Design review: a minibinder against an FMN-dependent NADPH-azoreductase

The binder covers a surface made of two helical stretches and a proline- and glycine-containing loop on an FMN-dependent NADPH-azoreductase from Alphaproteobacteria. One helical stretch presents aromatic and aliphatic side chains, and the other presents an arginine and a lysine.

Target sequence: MTDLKLLTISGSLRKGSYNRKLLAEAVRAFGQAEVIEADLNLPLYDGDLEDAEGIPESVQTLVDQIKAADAVVISSPEYNKGISGVLKNALDWISRVPGSAFKNKPTVVMSANAGRTGGETGQYMVIHCLVPHQAEMLPGPTLCVATAGDEFDENDRLLNERYLKVLNTRMTALRDRVS

The starting binder, 64 residues forming two helices joined by a loop: GNNSEEENAAYRRVVRFLQSYLRQMRRIYEEYRARGGDPDIIEVYEGQLATLREMIAAYRAAIN

Computed backbone of the complex, before any changes:
């Protein structure tokens, strides 16, 4: 029996991003799995770059990781009520690679934000941007963490029991979907 | 309206997807509530269902 493969995608490149901390908690809640962490440090999409050099190796690696995953969890900040530029750029590159990597891929979205909102609106823009990719967006309560600077301890563990309940519900549902 | 037919078709695809997503969320929420679900999670569902309904209405209004 081989482990399930869980791909984590942070919509922020910052090493200290609350979304990376939230993804670490999501991995714990998912349970035993082979975990792959996506790297969205890709060149900015530019059609002239694609014409001259083809698909960057970093983009092909990301596409291969998505194809291999049994499940995907995305945690992204809400910027201006929407998707982060880093995440949108990654989705634009992925769309250039044949094979429809996200098609029918069980996927959940969550968000952690420094500000007073938890990303409730931005998550639907992330889902909107995944519609052309044909991802299987798993319905259910999403984790939307506001004032994230107050929500993690010195060991990067999520403190709030209400958020933990939502996280566990979400990740259990994702595991059940792919089991 | 101001949109091309291609633009309207793209909006209709998003609306259809989000309407299906809303129906699935409502079914899960109603089943969870019926079996005595955690009040904190019920409150999260109710807020997110409201936000999703508003987003769907906004996308529908963009079709012209």
């Amino acid at each position: 029996m081989t482990d399930l493969k869980l791909l984590t995608i942070s919509g922020s490149l910052r090493k200290g991003s609350y979304n990376r901390k939230l993804l670490a908690e999501a991995v714990r809640a998912f349970g035993q799995a082979e975990v792959i962490e996506a790297d969205l440090n890709l060149p900015l999409y530019d059609g002239d770059l694609e014409d001259a050099e083809g698909i960057p190796e970093s983009v092909q690696t990301l596409v291969d990781q998505i194809k291999a995953a049994d499940a995907v969890v995305i945690s992204s900040p809400e910027y201006n009520k929407g998707i982060s530029g880093v995440l949108k750029n990654a989705l634009d590159w992925i769309s250039r690679v044949p094979g429809s990597a996200f098609k029918n891929k069980p996927t959940v979205v969550m968000s952690a934000n420094a500000g007073r909102t938890g990303g409730e609106t931005g998550q639907y823009m992330v889902i909107h941007c995944l519609v052309p990719h044909q991802a299987e967006m798993l319905p259910g309560p999403t984790l939307c963490v506001a004032t994230a600077g107050d929500e993690f301890d010195e060991n990067d563990r999520l403190l709030n029991e209400r958020y933990l309940k939502v996280l566990n519900t979400r990740m259990t549902a994702l595991r059940d979907r792919v089991s | 309206g101001n949109n091309s037919e291609e633009e309207n078709a793209a909006y209709r695809r998003v609306v259809r997807f989000l309407q299906s997503y809303l129906r699935q969320m409502r079914r899960i929420y109603e089943e969870y509530r019926a079996r005595g679900g955690d009040p904190d999670i019920i409150e999260v569902y109710e807020g997110q269902l409201a936000t999703l309904r508003e987003m769907i209405a906004a996308y529908r209004a963009a079709i012209n």

At the start, binder helix 1 lies across target I127, H128, V131 and P139. Helix 2 runs from target R162 and K165 past P141 to Y124. All structures and outcomes here are computed predictions, not assay measurements. Each candidate is built on the best design so far, called the parent, and is compared with it. Substitutions always refer to the binder.

Candidate 1. Y11N and F17P both alter helix 1, where Y11 has no consistent target contact and F17 rests on target I127, V131 and M137. The predicted verdict on the pair is improved binding, and it becomes the parent. N11 also stays off the target, while P17 meets target H128 and V131. Binder R13 gains a backbone hydrogen bond with target H128, and binder L18 and Y21 reach target Y124, although a few contacts elsewhere lapse. The helix may settle differently against the target, but neither substitution can be credited alone.

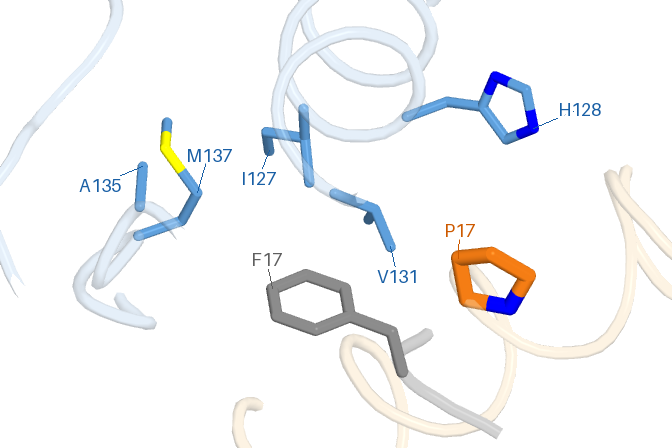
F17P near target I127, H128, V131 and M137, with the old side chain in gray, the new one in orange and target residues in blue. In every panel, a dashed line is a polar contact in that particular model; the description keeps to bonds found in a majority of the models.

Candidate 2. Q24F replaces a helix 1 glutamine that lies against target P139. The likely effect is that binding gets much weaker, so the parent stays. No reliable bound arrangement emerges, leaving no new contacts to inspect. A rigid phenyl ring may not fit where the flexible glutamine does.

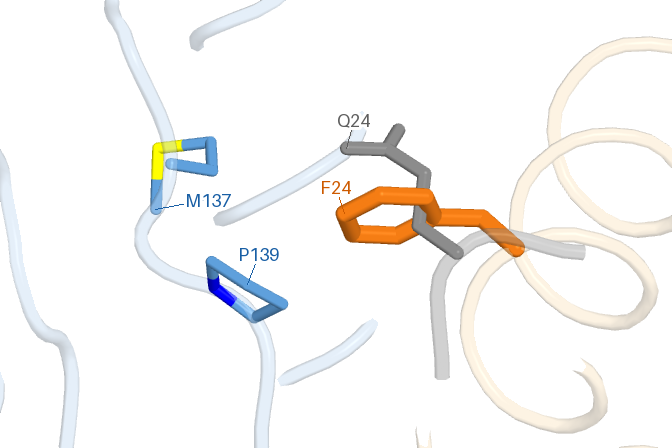
Q24F beside target M137 and P139.

Candidate 3. D38N neutralizes a loop aspartate that forms a salt bridge with target K165, and Y59E puts an acid in place of a helix 2 tyrosine that grazes target M125. In predicted binding, the advantage goes to the parent by a wide margin. The candidate cannot be placed on the target with confidence. Losing the charge pair is a plausible cause, though Y59E may contribute as much or more.

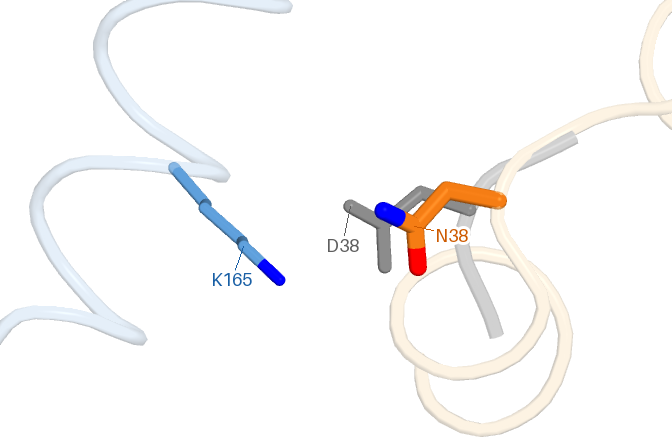
D38N beside target K165, with the candidate overlaid on the parent's pose.

Candidate 4. M25S and M55L replace two methionines: M25 in helix 1 touches target P139 and G140, and M55 in helix 2 touches target T121 and Y124. Should the binder carry both, its affinity is expected to fall, so neither is kept. S25 only brushes the target loop, and L55 keeps target Y124 but loses T121. Binder Y21 gains a hydrogen bond to the backbone of target L138, while binder R13 loses its bond with target H128. Serine's polarity or leucine's shorter reach could account for the decline.

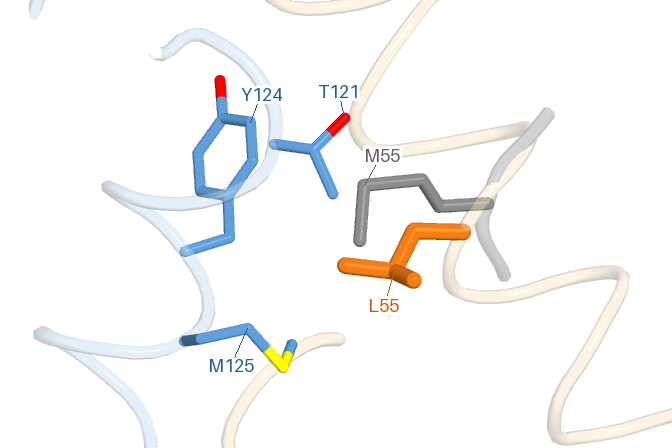
M55L near target T121, Y124 and M125.

Candidate 5. Y21I changes a helix 1 tyrosine seated against target Y124, I127 and P139, and L52M changes a helix 2 leucine that also touches target Y124. With the pair in place, modelled binding drops sharply, and the parent is retained. The bound arrangement is too uncertain to describe. Isoleucine probably cannot span the surface that the ring covers, but the effect of L52M is not separated out.

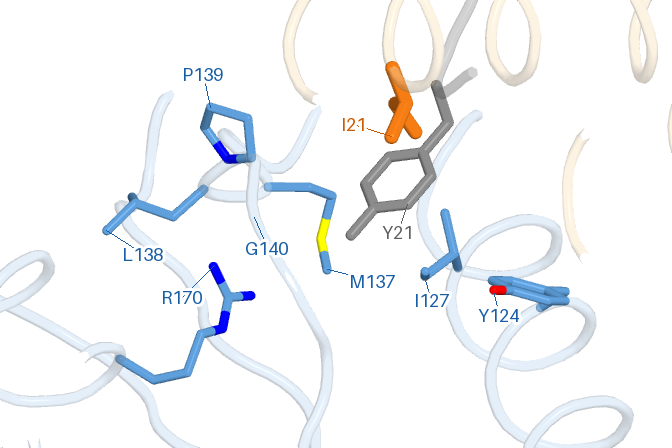
Y21I among target Y124, I127, M137, L138 and P139.

Candidate 6. Y21V alone replaces the tyrosine that links target Y124 and I127 with P139. The computed verdict is greatly reduced binding, and the substitution is dropped. No dependable complex results. Here the loss belongs to position 21, and the likely reason is that valine is too short to bridge the target's helix and loop.

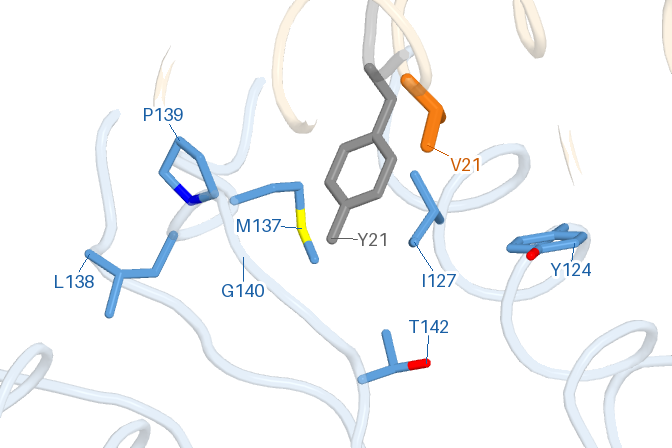
Y21V facing target Y124, I127 and the loop around P139.

Candidate 7. Y21V comes with V44L, which enlarges a helix 2 valine that touches target V166 in the starting complex. The parent's Y21 again lies on target Y124, I127 and P139. The expected effect is much weaker binding, so the parent stands. This candidate also lacks a trustworthy placement, and extra bulk at position 44 apparently cannot make up for the missing ring.

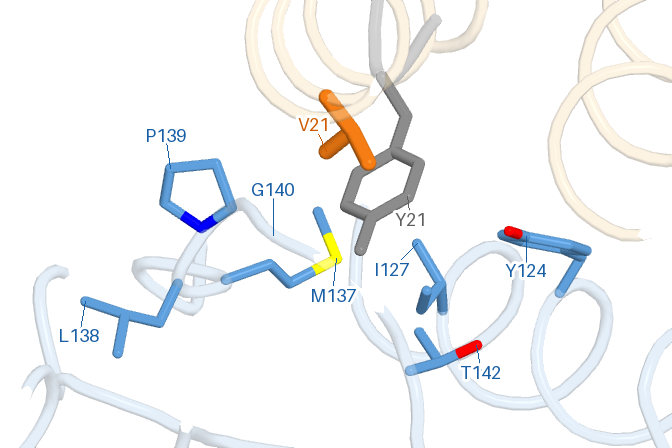
Y21V in candidate 7, near target Y124, I127, P139 and T142.

Candidate 8. Y21N puts a small amide where the tyrosine meets target Y124, I127 and P139. Between candidate and parent, the prediction strongly favors the parent. The binder's position on the target is again unresolved. Since small polar and small nonpolar replacements both fare badly, the ring's size and flat surface are probably what count.

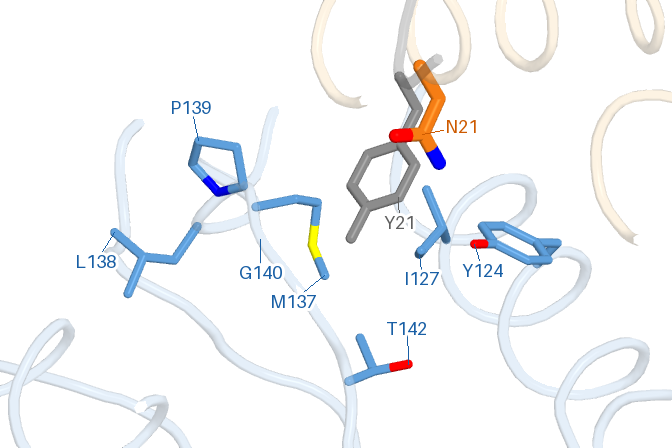
Y21N with target Y124, I127, L138 and P139.

Candidate 9. M25V shortens the methionine lying on target P139 and G140, and A62K changes a helix 2 alanine with no consistent target contact. Should the binder carry both, its affinity is predicted to rise, and this becomes the parent. V25 only skims the loop, and K62 stays off the target. Binder I41 gains target P141, binder V44 gains target T142, and binder Q48 trades its contacts with target E120 and Y124 for a hydrogen bond to the backbone of G140. A compact residue at 25 may let helix 2 settle onto the loop. Serine in candidate 4 is also small, so valine's nonpolar character may matter, but both are tested only alongside another substitution.

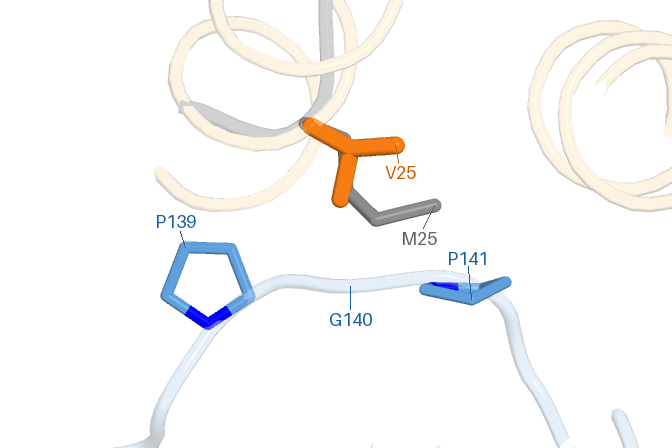
M25V beside target P139, G140 and P141.

Candidate 10. V44M lengthens the valine that now sits on target P141 and T142. Modelled binding drops steeply, and the parent keeps its valine. M44 contacts target R162 and V166 instead of the loop. The longer chain seems to give up a close fit that its new contacts do not replace.

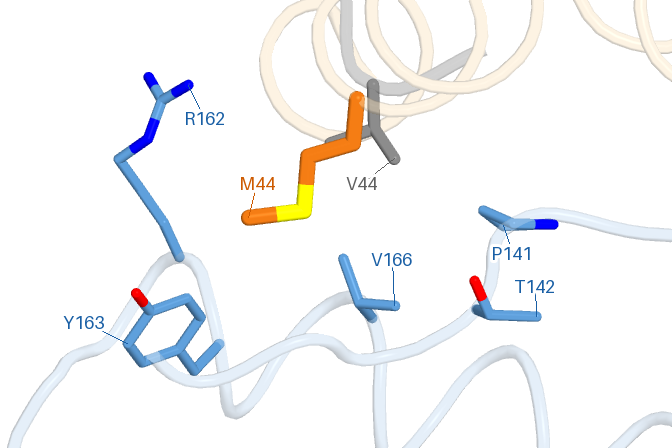
V44M among target P141, T142, R162 and V166.

Candidate 11. E43Q removes the charge from a helix 2 glutamate that forms a salt bridge with target R162. The predicted verdict is essentially unchanged binding, and the parent stays. Q43 makes no lasting target contact. The bridge appears to add little, as is common for charge pairs exposed to water.

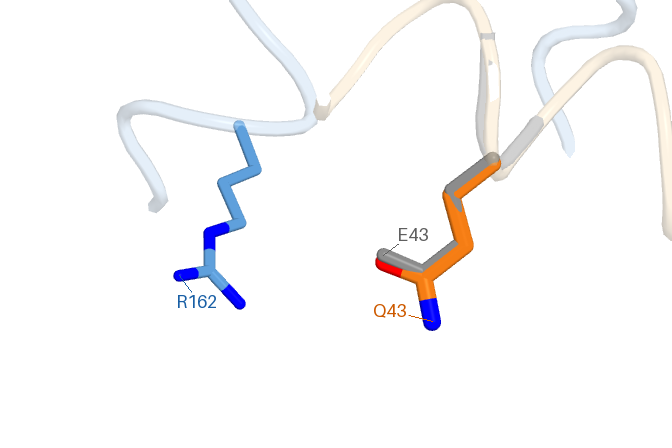
E43Q beside target R162.

Candidate 12. D38L in the loop and D40I in helix 2 replace two aspartates that both form salt bridges with target K165. The likely effect is that binding gets far weaker, so the pair is discarded. No reliable complex is obtained. Nonpolar side chains cannot balance the lysine's charge, and aspartates near the start of a helix may also stabilize the binder itself. Candidate 3 points the same way, though neither candidate isolates D38.

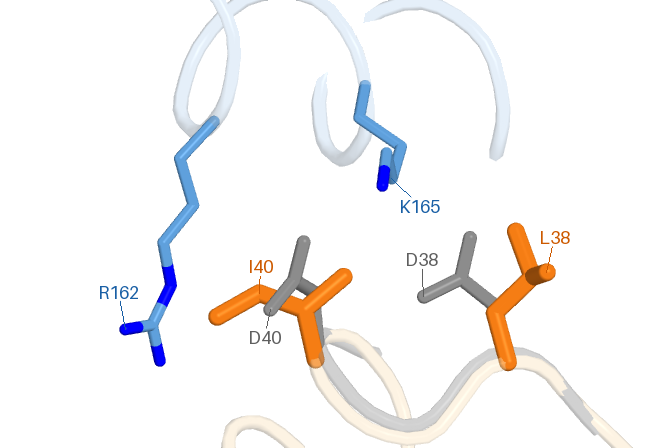
D38L and D40I near target R162 and K165, with the candidate overlaid on the parent's pose.

Candidate 13. P17F restores the starting phenylalanine in place of a proline that by now touches only target V131. In predicted binding, the advantage goes to the candidate, which becomes the parent. F17 contacts target Y124, I127, H128 and V131. Binder Q48 leaves target P141 and gains a hydrogen bond to Y124, and binder T51 gains one to target E120. The ring probably fills this patch better, and removing a proline should steady the helix. This hints that Y11N drives the gain in candidate 1, although the surrounding sequence differs.

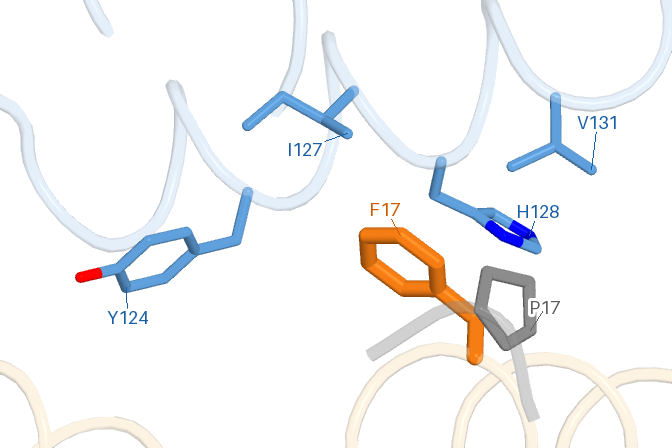
P17F against target Y124, I127, H128 and V131.

Candidate 14. L52F enlarges the helix 2 leucine that rests on target Y124. Should the binder carry it, affinity is expected to fall a long way, so leucine stays. F52 still touches target Y124, binder V44 gains target V166, and binder Q48 gains a hydrogen bond to target T142. These contacts do not explain the loss, and crowding between the binder's helices is one possibility.

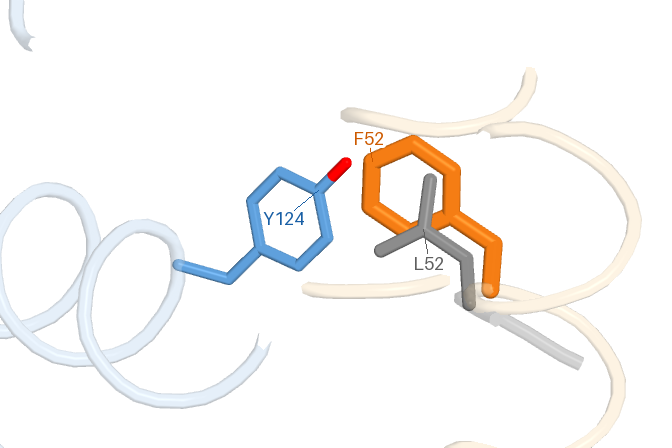
L52F beside target Y124.

Candidate 15. I28K puts a charged residue in place of a helix 1 isoleucine that touches target P139. Modelled binding holds about steady, and the parent is kept. K28 still lies against target P139, presumably using the hydrocarbon part of its side chain.

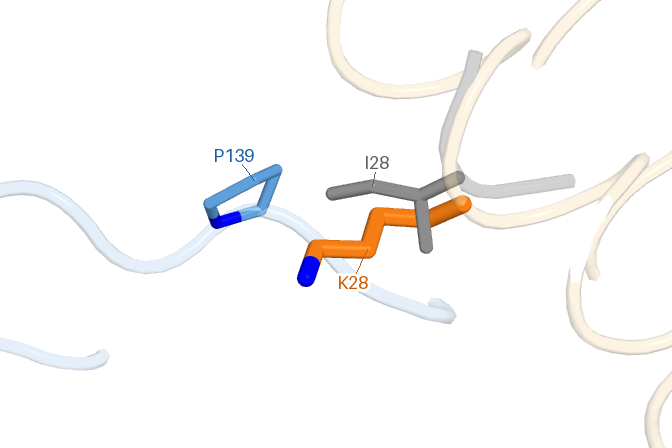
I28K beside target P139.

The best design overall is candidate 13, which differs from the start by Y11N, M25V and A62K. It is predicted to bind far better than the starting binder, and its interface is modelled with confidence.

Final sequence: GNNSEEENAANRRVVRFLQSYLRQVRRIYEEYRARGGDPDIIEVYEGQLATLREMIAAYRAKIN

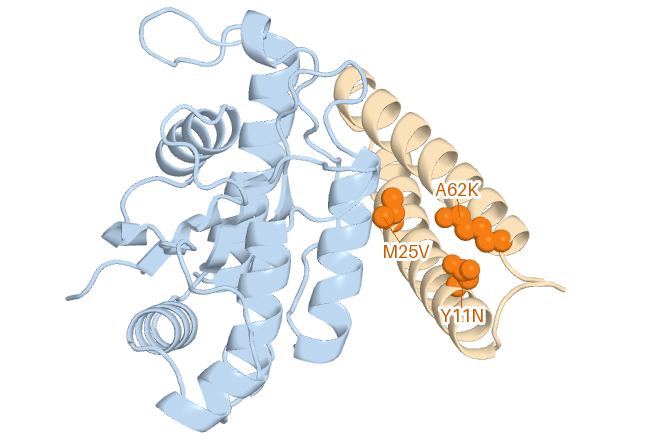
The whole final complex, with the target in pale blue, the binder in pale orange and side chains that differ from the start as orange spheres.

The predictions favor two aromatic residues on binder helix 1: Y21, spanning target Y124, I127 and P139, and F17, covering the patch from target Y124 to V131. On helix 2 they favor modest aliphatic side chains, with V44 on target P141 and L52 on target Y124. Paired substitutions give weaker support for aspartates at binder 38 and 40 facing target K165, valine at binder 25, and methionine at binder 55. Binder I41, Y45 and Q48 also line the target loop, and binder T51 hydrogen-bonds to target E120, but none of these is varied. The binder tolerates glutamine at 43 and lysine at 28. The predictions argue against shrinking binder Y21, removing both acids that face target K165, and adding bulk through phenylalanine at 24 or 52 or methionine at 44.